# Substitutions in a minibinder against a Holophagaceae STAS domain

The binder covered a largely helical surface of a STAS domain-containing protein from Holophagaceae, where nonpolar side chains and small residues lay between charged edges. Structures and binding outcomes all came from computational prediction, not from laboratory measurement.

Target sequence: MNLTSRNEDRTATIGLDGRFTFEAHAAFKASTRNALETPGLERIVLDMEKVTYLDASSLGMILLLREAAEARQVSVELRRPSAPVMNLLEVVRFERLFKITS

Starting minibinder, 77 residues: DDDDDEDFIKWLKALAKFIIELAKEGNSKAAKILLKLLKQAIKKYQKDNDLSDETVKKINKILAKALKKIKKKKKKK

Predicted structure:
């Protein structure tokens, strides 16, 4: 999986491209940590437009990100999940924890 | 590597915590689906990695806690 990072104002947008599995762990941790170290950051957006597959490891990593971000009063938003990915997110009730937009 | 195992345990705990929250709220179907996905991810990680006995014990404790909570909620109608 490839990650991109883009900061605009108080929002860090992390683009996820490919299979989001535990193999992406180190890159995801590094990208999100770098974002959270940005002074004055208010929001992290995970752009999932190019995510082809999620598993429980990716769900767990997103939950860990939420915990770390919450400690710094940064919100986490999920953006543009494909229909299969959105179905998984809804089945496990991730909409309870995250704003999910198209 | 040991850092990967620690991070694996951290996300297992985060996911298990959410499973337990779903069960407490009466979302038993979502909790069970997520637990199944969690077990599949653990099985894959164990297949690909040589886990220490300590790591295996931590994994089993996390799973037992989540399963126990789901079963208790099923009995409390």
């Amino acid at each position: 999986m490839n990650l991109t990072s883009r900061n605009e104002d108080r929002t860090a947008t992390i683009g996820l491209d490919g299979r989001f599995t535990f193999e992406a762990h180190a890159a995801f941790k590094a990208s999100t940590r770098n974002a959270l170290e940005t002074p004055g950051l208010e929001r992290i957006v995970l752009d999932m437009e190019k995510v082809t597959y999620l598993d429980a490891s990716s769900l767990g990593m997103i939950l860990l990100l939420r915990e770390a971000a919450e400690a710094r009063q940064v919100s986490v938003e999920l953006r543009r999940p494909s229909a299969p990915v959105m179905n998984l997110l809804e089945v496990v009730r991730f909409e309870r924890l995250f704003k999910i937009t198209s | 590597d040991d850092d990967d195992d620690e991070d694996f345990i951290k996300w297992l705990k985060a996911l298990a915590k959410f499973i337990i929250e779903l069960a407490k709220e009466g979302n038993s179907k979502a909790a069970k689906i997520l637990l199944k996905l969690l077990k599949q991810a653990i099985k894959k990680y164990q297949k690909d990695n040589d886990l220490s006995d300590e790591t295996v014990k931590k994994i089993n404790k996390i799973l037992a806690k989540a399963l126990k909570k789901i079963k208790k909620k099923k009995k409390k109608k």

The binder's first helix ran from target Phe22 and Lys29, across Ala56 to Leu64, to a patch around Arg93, Phe94 and Leu97. Its second helix touched target Phe22, Val91 and Val92. Each step was compared with the reference, the best design up to that point.

## Step 1: Phe8 to Trp and Leu15 to Phe

With Phe8 to Trp and Leu15 to Phe applied, contact with the target was predicted to weaken. Trp8 still lay against target Phe22, and Phe15 reached beyond target Ala56 to Leu59, Gly60 and Leu63. Binder Trp11, however, lost target Phe22 and Leu64 while gaining a backbone hydrogen bond to Ser57. The larger rings may have displaced it, though neither was tested alone.

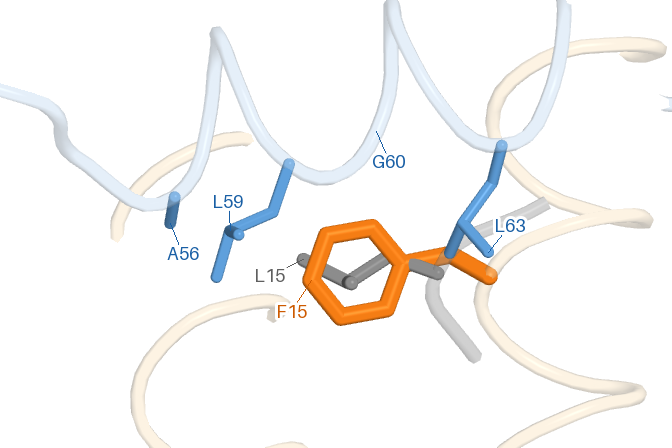
Leu15 to Phe beside target Ala56, Leu59, Gly60 and Leu63, with the old side chain gray, the new one orange and target residues blue. The close-ups each come from a single predicted structure, whose polar contacts are dashed; the description keeps to bonds found in a majority of the models.

## Step 2: Lys10 to Asp and Phe18 to Leu

The modelled interface after Lys10 to Asp and Phe18 to Leu was plausibly less stable. The short Asp10 only grazed target Leu64, against which the lysine had rested. Leu18 kept target Leu63, Phe94 and Leu97 but lost Arg93. Both substitutions shortened side chains at the interface, and their effects could not be separated here.

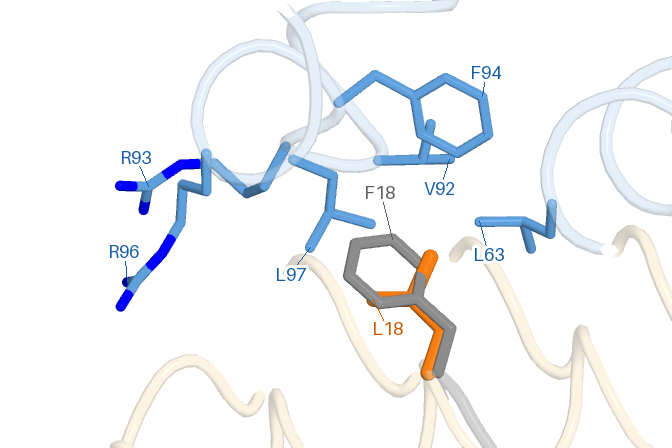
Phe18 to Leu among target Leu63, Arg93, Phe94 and Leu97.

## Step 3: Ala14 to His

Predicted affinity after Ala14 to His stood below that of the reference. The histidine retained the alanine's contact with target Leu64 and added packing and a hydrogen bond with Glu67. These gains did not explain the decline, although a bulky polar ring may have been costly in a space suited to a methyl group.

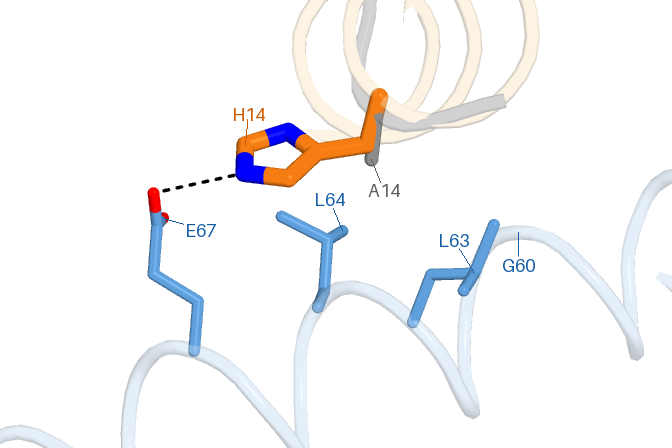
Ala14 to His near target Leu63, Leu64 and Glu67.

## Step 4: Phe18 to Leu

With Phe18 to Leu alone, the binder was predicted to grip the target far worse. The phenylalanine had lain against target Leu63, Arg93, Phe94 and Leu97, whereas the variant could not be placed reliably. This patch probably needed the breadth of an aromatic ring. Why the loss was milder alongside Asp10 in step 2 was unclear.

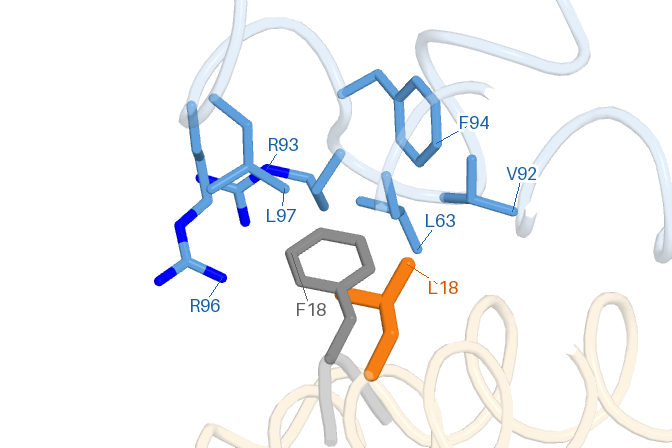
Phe18 to Leu at the patch around target Leu63, Phe94 and Leu97.

## Step 5: Leu22 to Phe

When binder Leu22 to Phe was applied, contact with the target was expected to weaken sharply. The leucine had rested against target Arg93, and no dependable binding arrangement emerged for the variant. A rigid ring may have been too large for this site, but there were no reliable new contacts to confirm it.

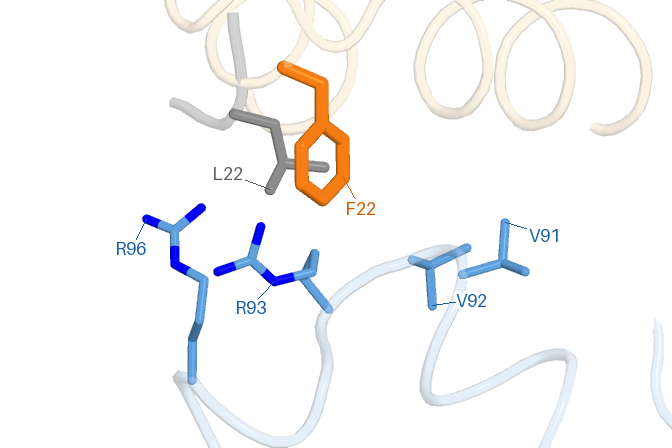
Binder Leu22 to Phe near target Val91, Val92, Arg93 and Arg96.

## Step 6: Asp4 to Ser and Asp7 to Asn

After Asp4 to Ser and Asp7 to Asn, the computed interface was plausibly less stable. Ser4 lost the aspartate's faint contact with target Phe22 and His25, and Asn7 replaced a salt bridge to target Lys29 with a hydrogen bond. Binder Trp11 also lost target Leu64. Removing negative charge near Lys29 was a possible cause, though neither substitution was isolated.

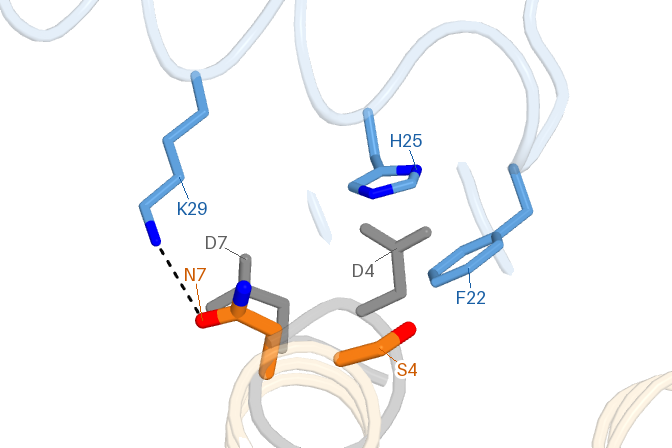
Asp4 to Ser and Asp7 to Asn beside target Phe22, His25 and Lys29.

## Step 7: Ala41 to Asn

Predicted affinity after Ala41 to Asn stood level with that of the reference. On the binder's second helix, the alanine had only brushed target Ala56, while the asparagine lay against both Ala56 and Ser57. Binder Trp11 again lost target Leu64. The added contact brought no net benefit, and the starting design remained the reference.

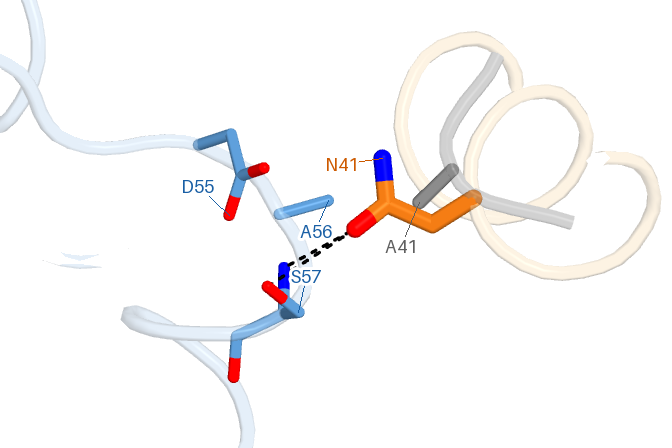
Ala41 to Asn next to target Asp55, Ala56 and Ser57.

## Step 8: Asn27 to Glu

With Asn27 to Glu, the binder was predicted to grip the target better. In the loop between the binder's helices, a hydrogen bond to target Arg93 gave way to salt bridges with both Arg93 and Arg96. A carboxylate probably complemented this positively charged edge better than a neutral amide. Glu27 was carried forward in the new reference.

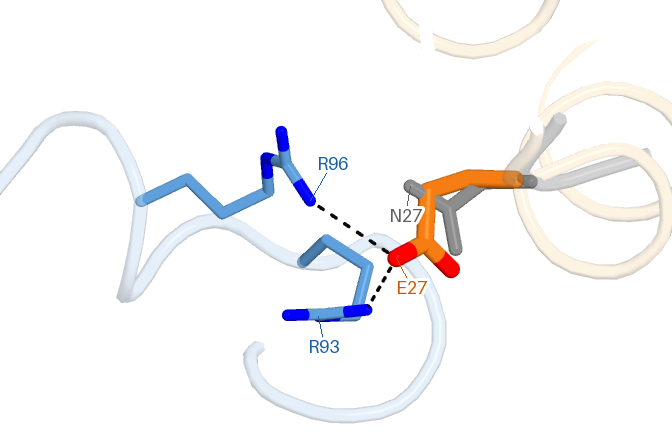
Asn27 to Glu facing target Arg93 and Arg96.

## Step 9: Trp11 to Ile and Phe18 to Tyr

When Trp11 to Ile and Phe18 to Tyr were applied, contact with the target was predicted to strengthen greatly. Ile11 kept target Phe22, Ser57, Gly60 and Met61 but gave up His25 and Leu64. Tyr18 preserved the ring's packing against target Leu63, Phe94 and Leu97, and added hydrogen bonds to the backbone of Val92 and Arg93. Binder Asp4 also settled against target Phe22, and Glu27 against Arg93.

The compact isoleucine may have let the helix seat better, and the tyrosine hydroxyl may have anchored the ring, but neither could be credited separately. Both were carried forward in the new reference.

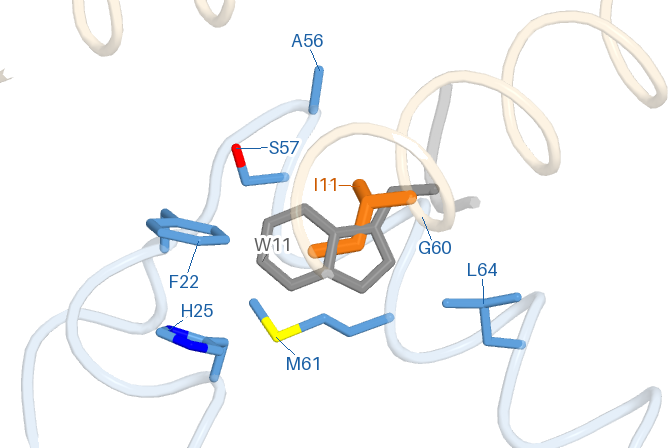
Trp11 to Ile among target Phe22, His25, Ser57, Gly60, Met61 and Leu64.

## Step 10: Lys10 to Asp and Ile33 to Phe

The modelled interface after Lys10 to Asp and Ile33 to Phe was plausibly as stable as before. Lysine and aspartate alike made only marginal contact with target Leu64. Phe33 spread from target Val91 to Leu88 and Val92, while binder Asp4 lost its packing against target His25. The pair was not retained.

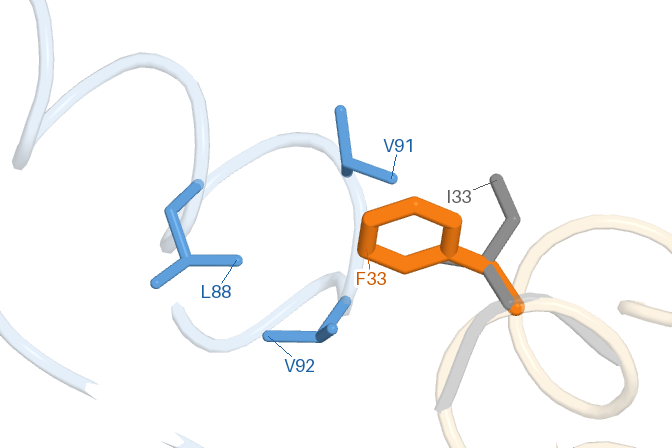
Ile33 to Phe beside target Leu88, Val91 and Val92.

## Step 11: Ile33 to Phe

Computed affinity after Ile33 to Phe alone stood about level with that of the reference. The ring touched target Val91 and Val92, whereas the isoleucine had touched only Val91. This nonpolar site apparently accepted either side chain without rewarding the larger one, and Ile33 stayed.

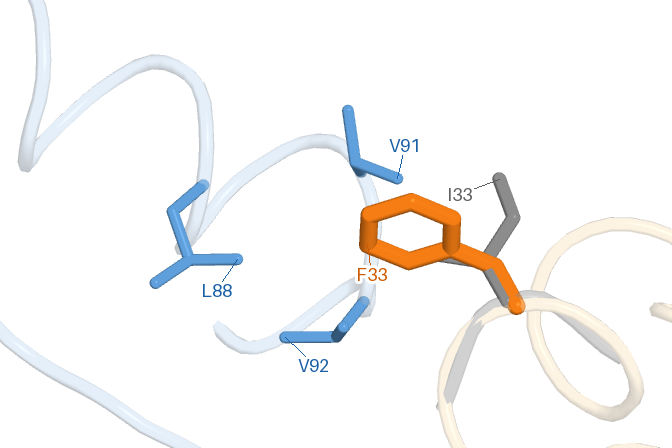
Ile33 to Phe alone, with target Leu88, Val91 and Val92.

## Step 12: Glu27 to Asp

With Glu27 to Asp, the binder's predicted grip on the target was about the same. The shorter acid kept its packing and salt bridge with target Arg93 but no longer paired with Arg96. Together with step 8, this suggested that negative charge beside Arg93 mattered more than the second bridge. Glu27 was kept.

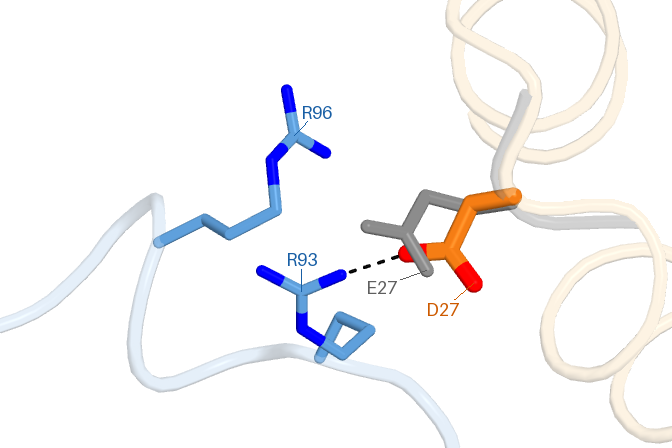
Glu27 to Asp facing target Arg93 and Arg96.

## Step 13: Ile9 to Val

When Ile9 to Val was applied, contact with the target was expected to persist essentially unchanged. Neither side chain at this first-helix position touched the target consistently, so removing one carbon probably left the interface undisturbed. The reference kept Ile9.

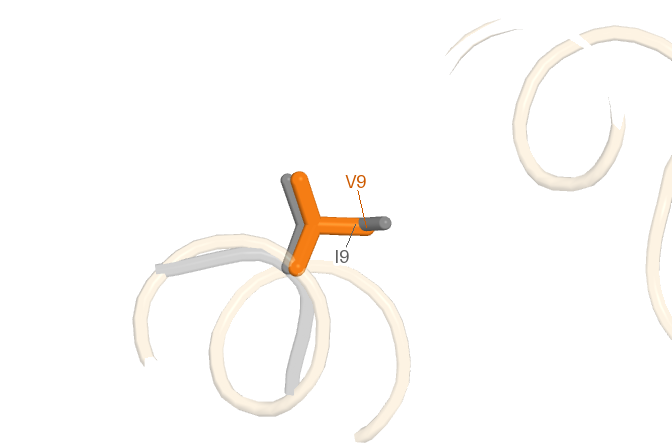
Ile9 to Val, with no target residue close enough to be drawn.

## Step 14: Lys36 to Asn

After Lys36 to Asn, the modelled interface was plausibly as stable as that of the reference. This second-helix position had no lasting target contact with either residue, so its charge seemed dispensable for binding. Binder Asp4 lost its packing against target His25 at no evident cost. The substitution was not adopted.

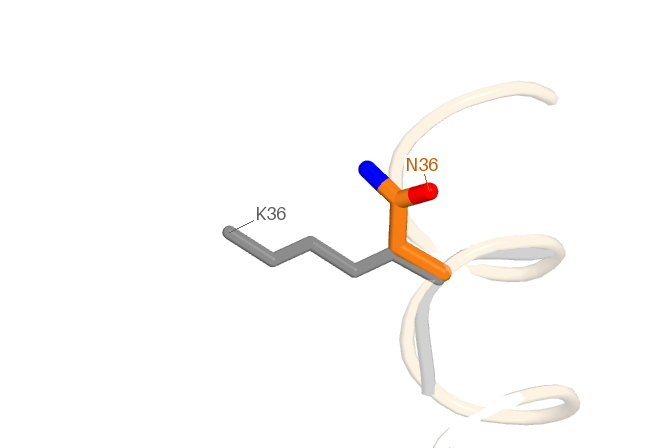
Lys36 to Asn, with no target residue near enough to be shown.

## Step 15: Phe8 to Gly and Lys44 to Arg

Predicted affinity after Phe8 to Gly and Lys44 to Arg stood far below that of the reference. Gly8 scarcely reached target Phe22, which the phenylalanine had covered, and Arg44 formed a salt bridge with target Asp55 in place of the lysine's bridge with Glu23. Lost aromatic packing and glycine's tendency to loosen a helix offered a likely explanation, but the arginine may also have contributed.

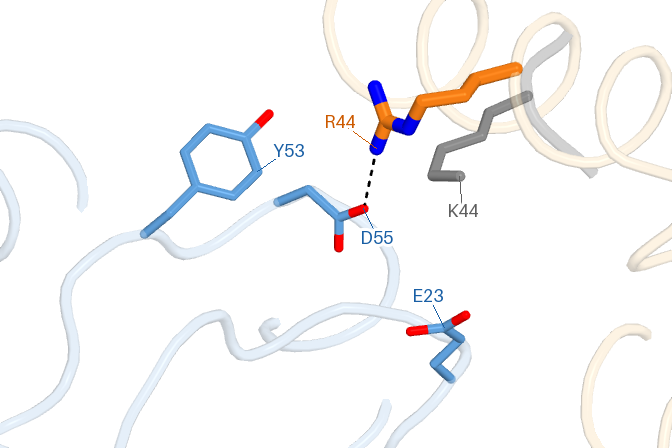
Lys44 to Arg near target Glu23, Tyr53 and Asp55.

## Step 16: Lys10 to Asp

With Lys10 to Asp alone, the binder was predicted to grip the target about as well as before. Both residues merely skimmed target Leu64, and binder Asp4 again lost its packing against target His25. Position 10 appeared peripheral enough in this reference to tolerate charge reversal. Lys10 stayed.

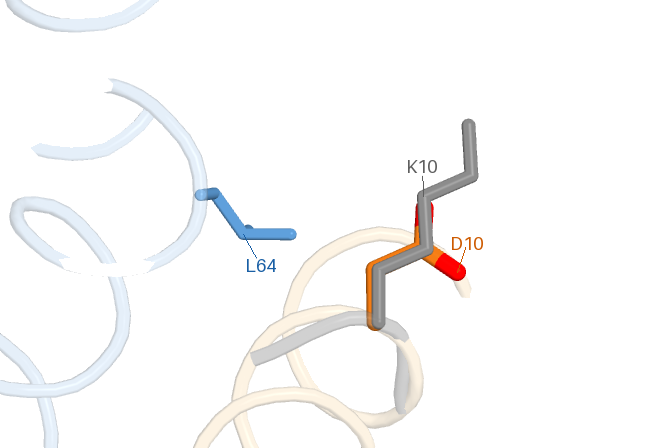
Lys10 to Asp beside target Leu64.

## The resulting design

The best design came from step 9 and carried Trp11 to Ile, Phe18 to Tyr and Asn27 to Glu. It was predicted to bind far better than the starting design, with a confidently modelled interface.

Final sequence: DDDDDEDFIKILKALAKYIIELAKEGESKAAKILLKLLKQAIKKYQKDNDLSDETVKKINKILAKALKKIKKKKKKK

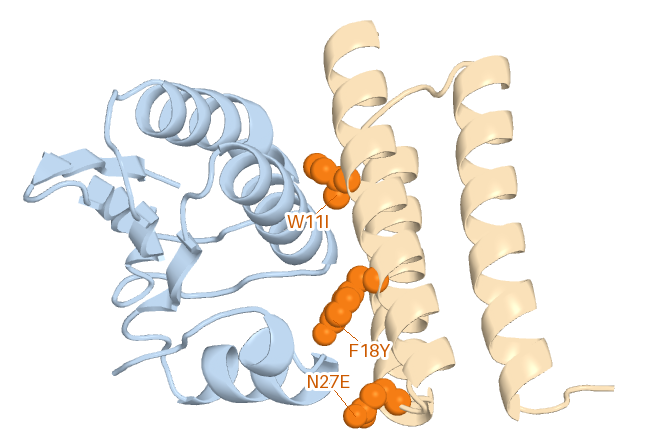
The final complex, with the target pale blue, the binder pale orange and the side chains that differ from the start as orange spheres.

## What the predictions favored against this target

The predictions favored an aromatic ring at binder position 18, against target Leu63, Phe94 and Leu97. The best combination paired tyrosine there, hydrogen bonded to the target backbone, with a compact isoleucine at position 11 over target Gly60 and Met61. Binder Phe8 and Tyr45 covered target Phe22, while binder Ala14, Leu15 and Leu22 completed the nonpolar face of the first helix.

At the edges, the models favored an acid at binder position 27, either glutamate or aspartate, beside target Arg93. The best design also paired binder Asp7, Lys17, Glu25 and Lys44 with target Lys29, Glu67, Arg96 and Glu23, respectively, though these bridges were not tested individually. Binder positions 9, 10, 33, 36 and 41 tolerated the replacements tried.

The predictions disfavored leucine at binder position 18, histidine at 14 and phenylalanine at 22. They also disfavored, as pairs, enlarging residues 8 and 15, neutralizing Asp4 and Asp7, and combining Gly8 with Arg44. Side chains matched in size and charge to their sites appeared to matter more than additional contact alone.